# Designing a minibinder against 7-cyano-7-deazaguanine reductase

Target, NADPH-dependent 7-cyano-7-deazaguanine reductase from Prochlorococcus marinus: MIRQEKDIKDEIMYGEREIEAGSLICFPNPNINRDYEISIDFPEFTCKCPFSGYPDFATLKIKYQPNTKVIELKAIKLYLNSFREKKISHEEVTNKIIDDFVEVSDPKWMQLEADFNPRGNVHTIIRVCHGKRNNLELSL

Starting binder, 72 residues: MDKENKELVELMKKAKTVSLAFIEDGKGNVYVKVYVDGKLVAIKKLKEKKKLSEIEKKYDYFDIDDAIKLFQ

The site centers on the target strand running from V122 to H130. The binder's first strand pairs with it through backbone hydrogen bonds, extending the sheet. On one side, the binder meets a target helix bearing E91 and N95. On the other, its second helix and the following loop reach target W109, Q111, R127 and R133.

All structures and outcomes here are computed from models of the interface, and none is measured.

## The paired strand and its flanks

Trial 1 makes I23L and G38Q. Binder I23 rests against target T124, while G38 has no lasting contact. With these substitutions, the binder may well bind less avidly, by prediction. L23 shifts to target V122, and Q38 reaches target N95 and hydrogen-bonds to D99. The lost fit against T124 may outweigh the new contacts, though the two effects cannot be separated.

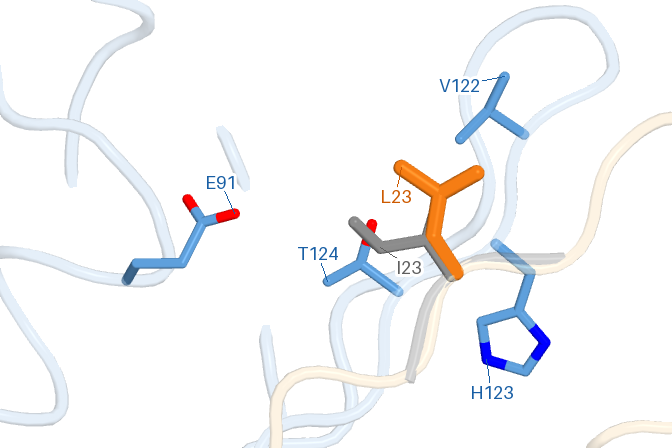
I23L near target V122, H123 and T124, with the old side chain gray, the new one orange and target residues blue. In every panel, a dashed line is a polar contact in that particular model; the text counts only contacts that most of the models share.

Trial 2 tries A21E and Y61L. Binder A21 touches target I126, and Y61 lies among target E37, K63, W109 and R133, hydrogen-bonding to E37. Binding drops, per the model. The binder adopts a different pose, in which E21 forms a salt bridge with target R127 but sits near the like-charged E113, and L61 only grazes target V122 and T124. Either the added charge or the loss of the tyrosine's contacts could dislodge it.

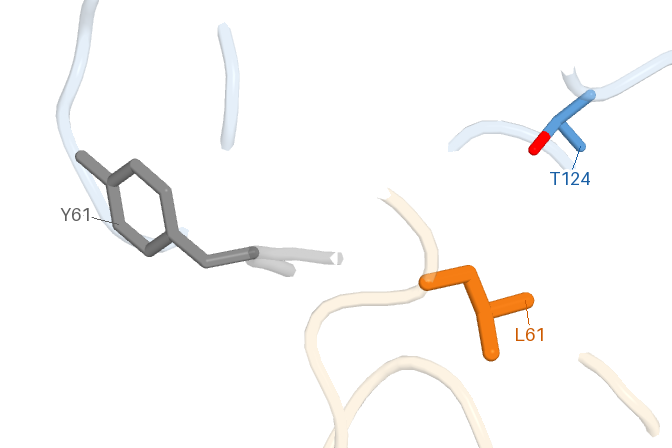
Y61L near target T124, with the old binder laid onto the new pose.

For trial 3, consider V18Y and A21H, where binder V18 pairs with the backbone of target C129 and A21 touches target I126. Together they tend to leave predicted binding alone. Y18 keeps the pairing and leans on C129, and H21 adds contact with target E91. However, binder K33 and Y35 lose E91, and S19 loses its hydrogen bond to target N95. Gains and losses seem to cancel, and the starting design stays.

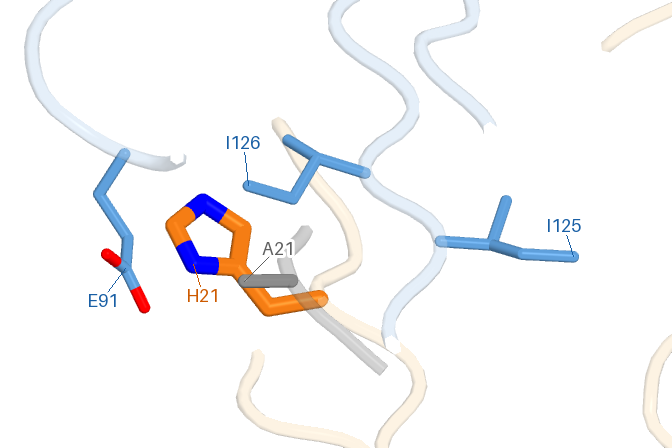
A21H beside target E91, I125 and I126.

Trial 4 combines S19Y and F62L. Binder S19 hydrogen-bonds to target N95 and touches V128, while F62 lies against target Q111, R127 and C129. Once both are made, the binder is predicted to grip far more loosely than the best design so far. No reliable pose emerges, so contacts cannot explain the result. Crowding at 19 and poorer filling at 62 are both plausible.

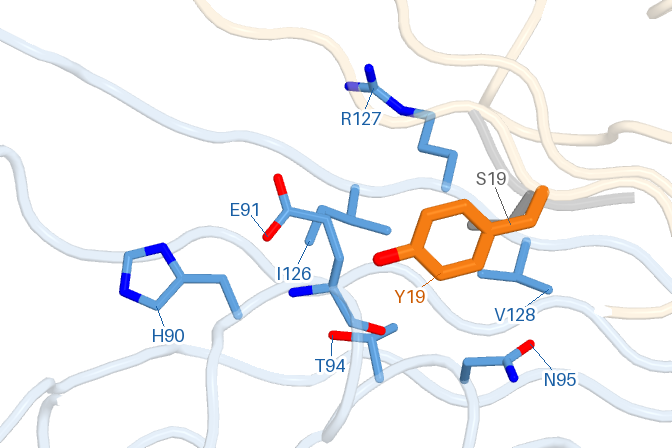
S19Y with target E91, T94, N95, I126 and V128.

## The second helix

Trial 5 introduces S53E and E56K. Binder S53 has no regular partner, and E56 sits near the acidic target residues E113 and D115, its backbone bonded to R127. Following these substitutions, the modelled binder binds more strongly. K56 keeps the backbone bond, forms a salt bridge with D115 and touches target I125, while E53 stays out of contact. Turning repulsion into attraction is the likely reason, although E56K is not tested alone. Both substitutions carry forward.

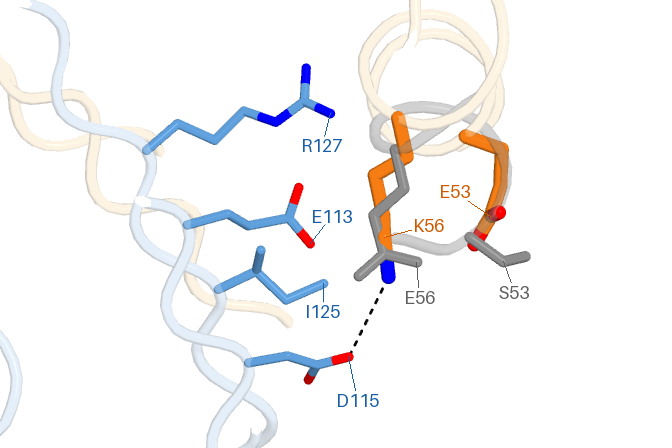
E56K and S53E, with target E113, D115, I125 and R127.

## Both faces of the shared sheet

Trial 6 makes L20S, D25T, Y35F and F62L. Binder L20 pairs with the backbone of target R127, D25 brushes target N121 and V122, Y35 rests on target E91, and F62 covers target Q111, R127 and C129. With this set, the binder may well bind far less avidly, the prediction says. The strand pairing at 20 survives and F35 still meets E91, but L62 no longer reaches C129, and binder Y61 loses target W109. Thinner hydrophobic packing at 20 and 62 is a possible cause.

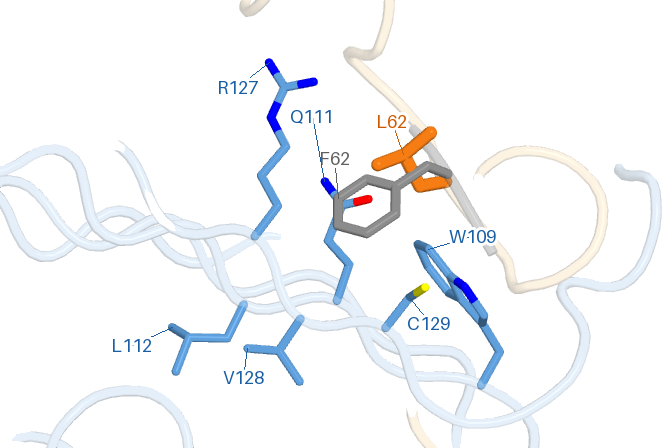
F62L among target W109, Q111, R127 and C129.

Trial 7 tries Y35F and E48P. Binder Y35 contacts target E91, and E48 is in a loop with no stable target contact. Binding holds steady, per the model. F35 keeps the contact with E91, so the hydroxyl appears dispensable, and P48 touches nothing consistently. Binder Y61 again loses target W109, suggesting that this loss alone does not explain trial 6. Neither substitution is kept.

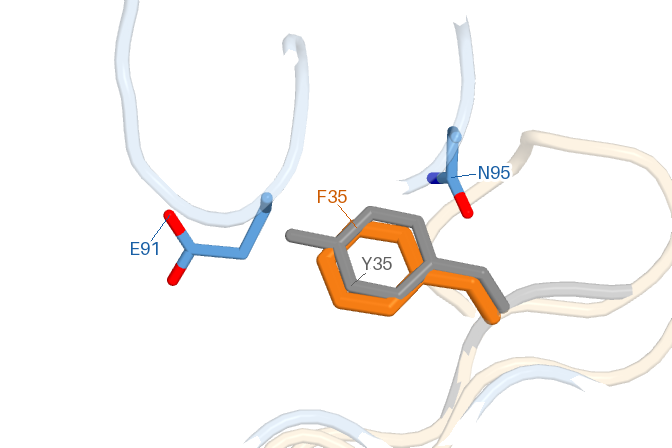
Y35F next to target E91 and N95.

For trial 8, consider L20D, F22Y, E24D and I64A. Binder L20, F22 and E24 pair with the backbones of target R127, I125 and H123, respectively. F22 also leans on I125, and I64 skims target C129 and G131. This combination tends to worsen predicted binding. The pairing persists and D20 gains a salt bridge with R127, but Y22 loses its side-chain contact with I125, and the backbone of binder F62 loses target W109. Aspartate is a poor strand former, which may offset the new charge pair.

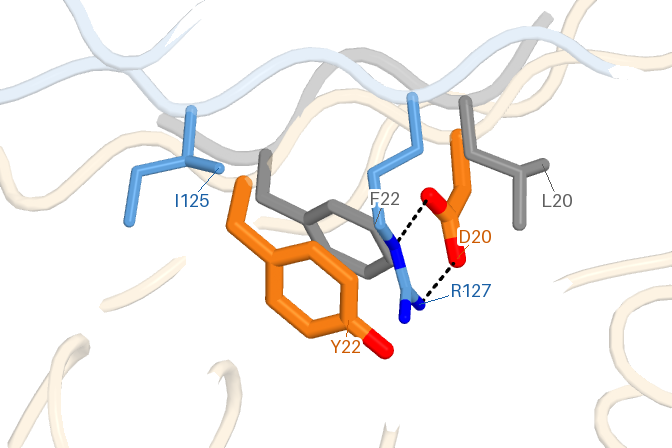
F22Y and L20D beside target I125 and R127.

Trial 9 pairs L20W with F62Y. Both binder residues meet target R127, L20 through its backbone and F62 through a ring that also touches target Q111 and C129. Once these are made, the computed grip is far looser than that of the best design so far. Yet W20 adds packing against R127 and C129, and Y62 adds a hydrogen bond to the backbone of target L112. The contacts do not explain the decline, though two enlarged side chains may be competing for the same space.

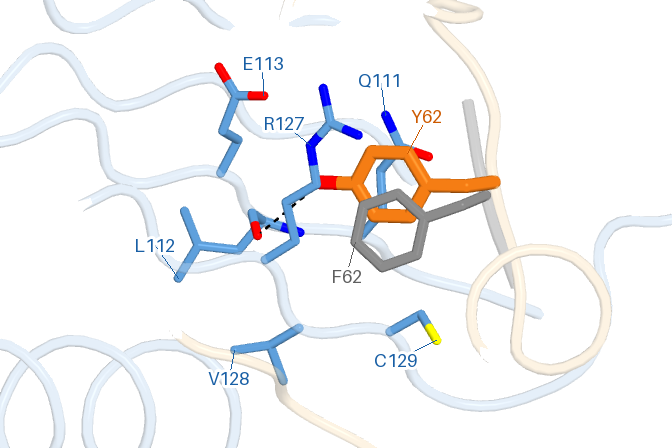
F62Y with target Q111, L112, R127 and C129.

Trial 10 introduces T17S and K33R. Binder T17 hydrogen-bonds to target H130, and K33 forms a salt bridge with target E91. Following these conservative substitutions, the binder is predicted to bind more weakly. Both interactions survive, and S17 also lies against H130, so the contacts offer no clear reason.

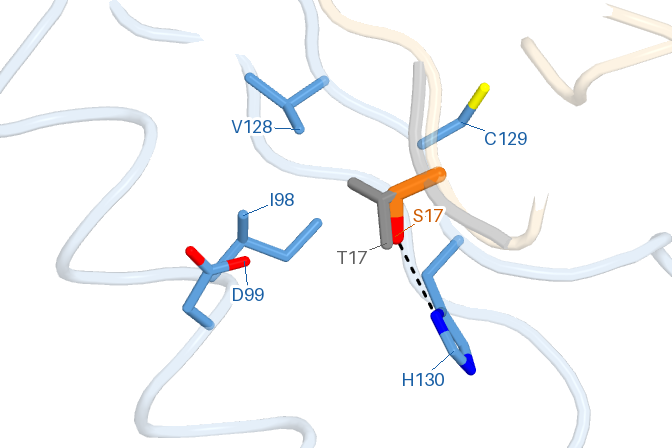
T17S near target D99, C129 and H130.

## The loop after the second helix

Trial 11 makes Y35F, Y59L, Y61N and F62M. Binder Y35 touches target E91, and Y59 currently has no firm contact. Y61 lies among target E37, K63, W109 and R133, and F62 against target Q111, R127 and C129. With these substitutions, the binder may well bind more avidly, according to the model.

N61 gives up E37 but hydrogen-bonds to target K63 and, through its backbone, to Q111. M62 retains R127 and C129, and the backbones of binder L59 and I64 bond to target R127 and G131, respectively. Binder K16, T17 and S19 lose hydrogen bonds. A smaller residue at 61 and a flexible methionine may let the loop settle closer, but no single substitution can take the credit. All four carry forward.

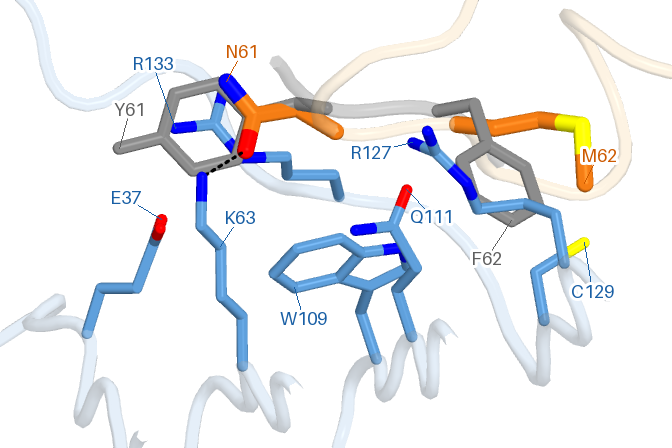
Y61N and F62M among target K63, W109, Q111, R127, C129 and R133.

Trial 12 tries K50R and D63T. Binder K50 makes no sustained contact, while D63 lies against target K132 and R133 and hydrogen-bonds to the backbone of R133. Binding drops, per the model. R50 remains unengaged, and T63 makes only glancing contacts. Binder I64 loses target G131, and D65 loses its salt bridge with K132, although hydrogen bonds return at binder K16, T17 and S19. Aspartate probably anchors the loop against this basic patch.

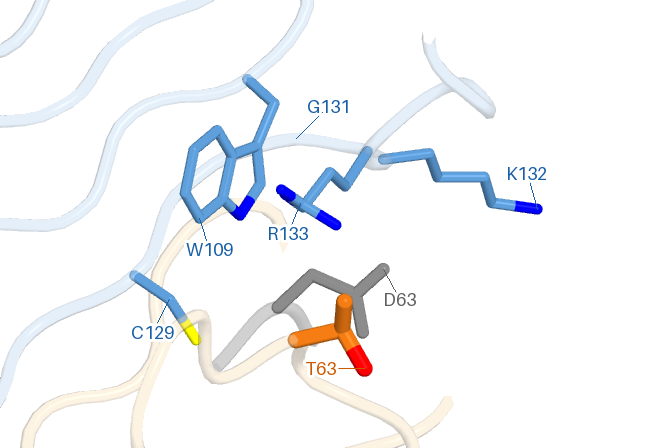
D63T near target W109, K132 and R133.

For trial 13, consider V36L with D63T. Binder V36 has no consistent target contact, and D63 again starts against target K132 and R133. This pair tends to worsen predicted binding greatly. T63 loses the same hold, and binder I64 again parts from target G131. The repetition points toward D63T. L36 gains no target contact, so the larger decline might reflect strain within the binder.

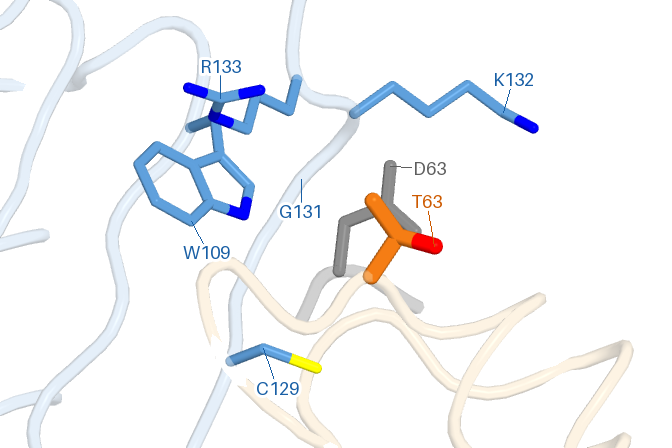
D63T with target C129, G131, K132 and R133.

## Along the first strand

Trial 14 combines S19Y, A21V, E24T and M62I. Binder S19 touches target V128, A21 touches target I126, E24 pairs with target H123, and M62 spans target R127 and C129. Once these are made, the binder is expected to grip far more loosely than the best design so far. Y19 presses against target E91, T94 and N95, and V21 also reaches E91. Meanwhile I62 loses R127, and binder N61 and I64 lose target W109 and G131, respectively. Added bulk against the target helix may pry the loop away, or the branched isoleucine may fit poorly.

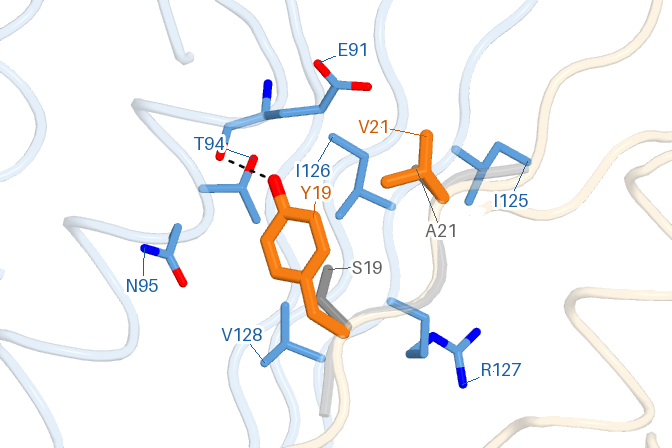
S19Y and A21V with target E91, T94, N95, I126 and V128.

Trial 15 introduces T17I, L20A, E24K and D63S. Binder T17 now only brushes target D99, C129 and H130. L20 and E24 pair with target R127 and H123, and D63 holds target K132 and R133. Following these substitutions, the modelled binder binds far more weakly. No trustworthy pose is found, so the cause is uncertain, though replacing L20 or D63 has accompanied declines before.

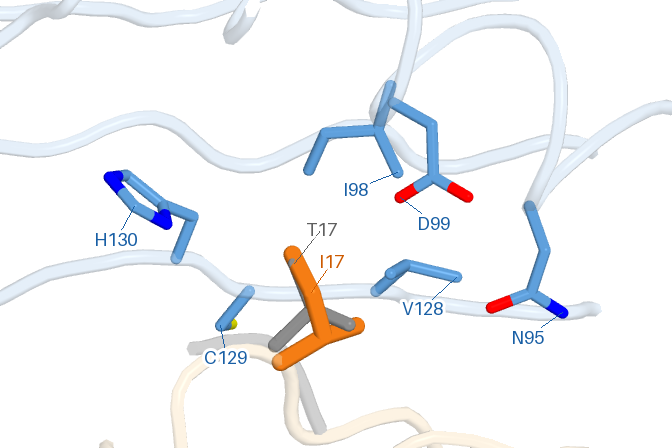
T17I near target I98, D99, C129 and H130.

Trial 16 makes S19A and D66T. Binder S19 touches target V128, having lost its hydrogen bond to N95 in trial 11, and D66 has no steady partner. With this pair, the binder may well bind more avidly, as computed. A19 keeps V128, and T66 stays out of contact. Binder F22 now lies against target I125 and R127, and M62 reaches V128, while L52 loses target H123 and I125. A small nonpolar side chain plausibly suits this spot better than an unpartnered hydroxyl or a bulky tyrosine, though D66T may contribute. Both substitutions are kept.

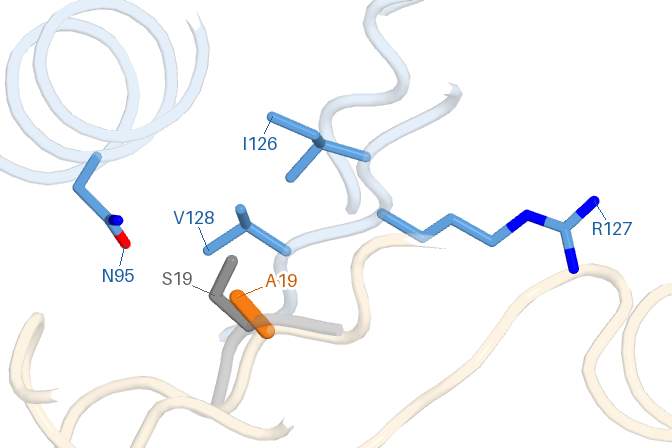
S19A with target N95, I126, R127 and V128.

## What this target wants

The best design overall comes from trial 16. It carries S19A, Y35F, S53E, E56K, Y59L, Y61N, F62M and D66T, and is predicted to bind far better than the start, with a confidently modelled interface.

Final binder: MDKENKELVELMKKAKTVALAFIEDGKGNVYVKVFVDGKLVAIKKLKEKKKLEEIKKKLDNMDIDTAIKLFQ

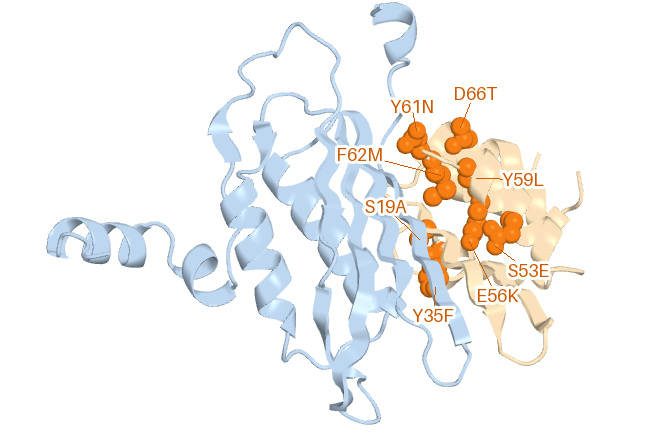
The whole final complex, with the target pale blue, the binder pale orange and side chains that differ from the start as orange spheres.

The predictions favor a strand whose backbone at binder positions 18, 20, 22 and 24 pairs with target C129, R127, I125 and H123. Along it, they favor alanine at 19, leucine at 20, phenylalanine at 22 and isoleucine at 23. Binder K33 and an aromatic ring at 35 meet target E91. At 56, lysine is preferred to glutamate beside the target's acidic patch, although its salt bridge does not persist in the final model.

In the loop, the predictions favor N61 for hydrogen bonding to target K63, flexible M62 across target R127, V128 and C129, and acidic D63 and D65 against the basic patch of target K132 and R133.

They disfavor tyrosine at 19, replacing L20 or D63, and leucine, isoleucine or tyrosine at 62. Because these substitutions all come in groups, each verdict is an inference. Extra contacts alone are a poor guide, since several designs gain them while predicted binding falls.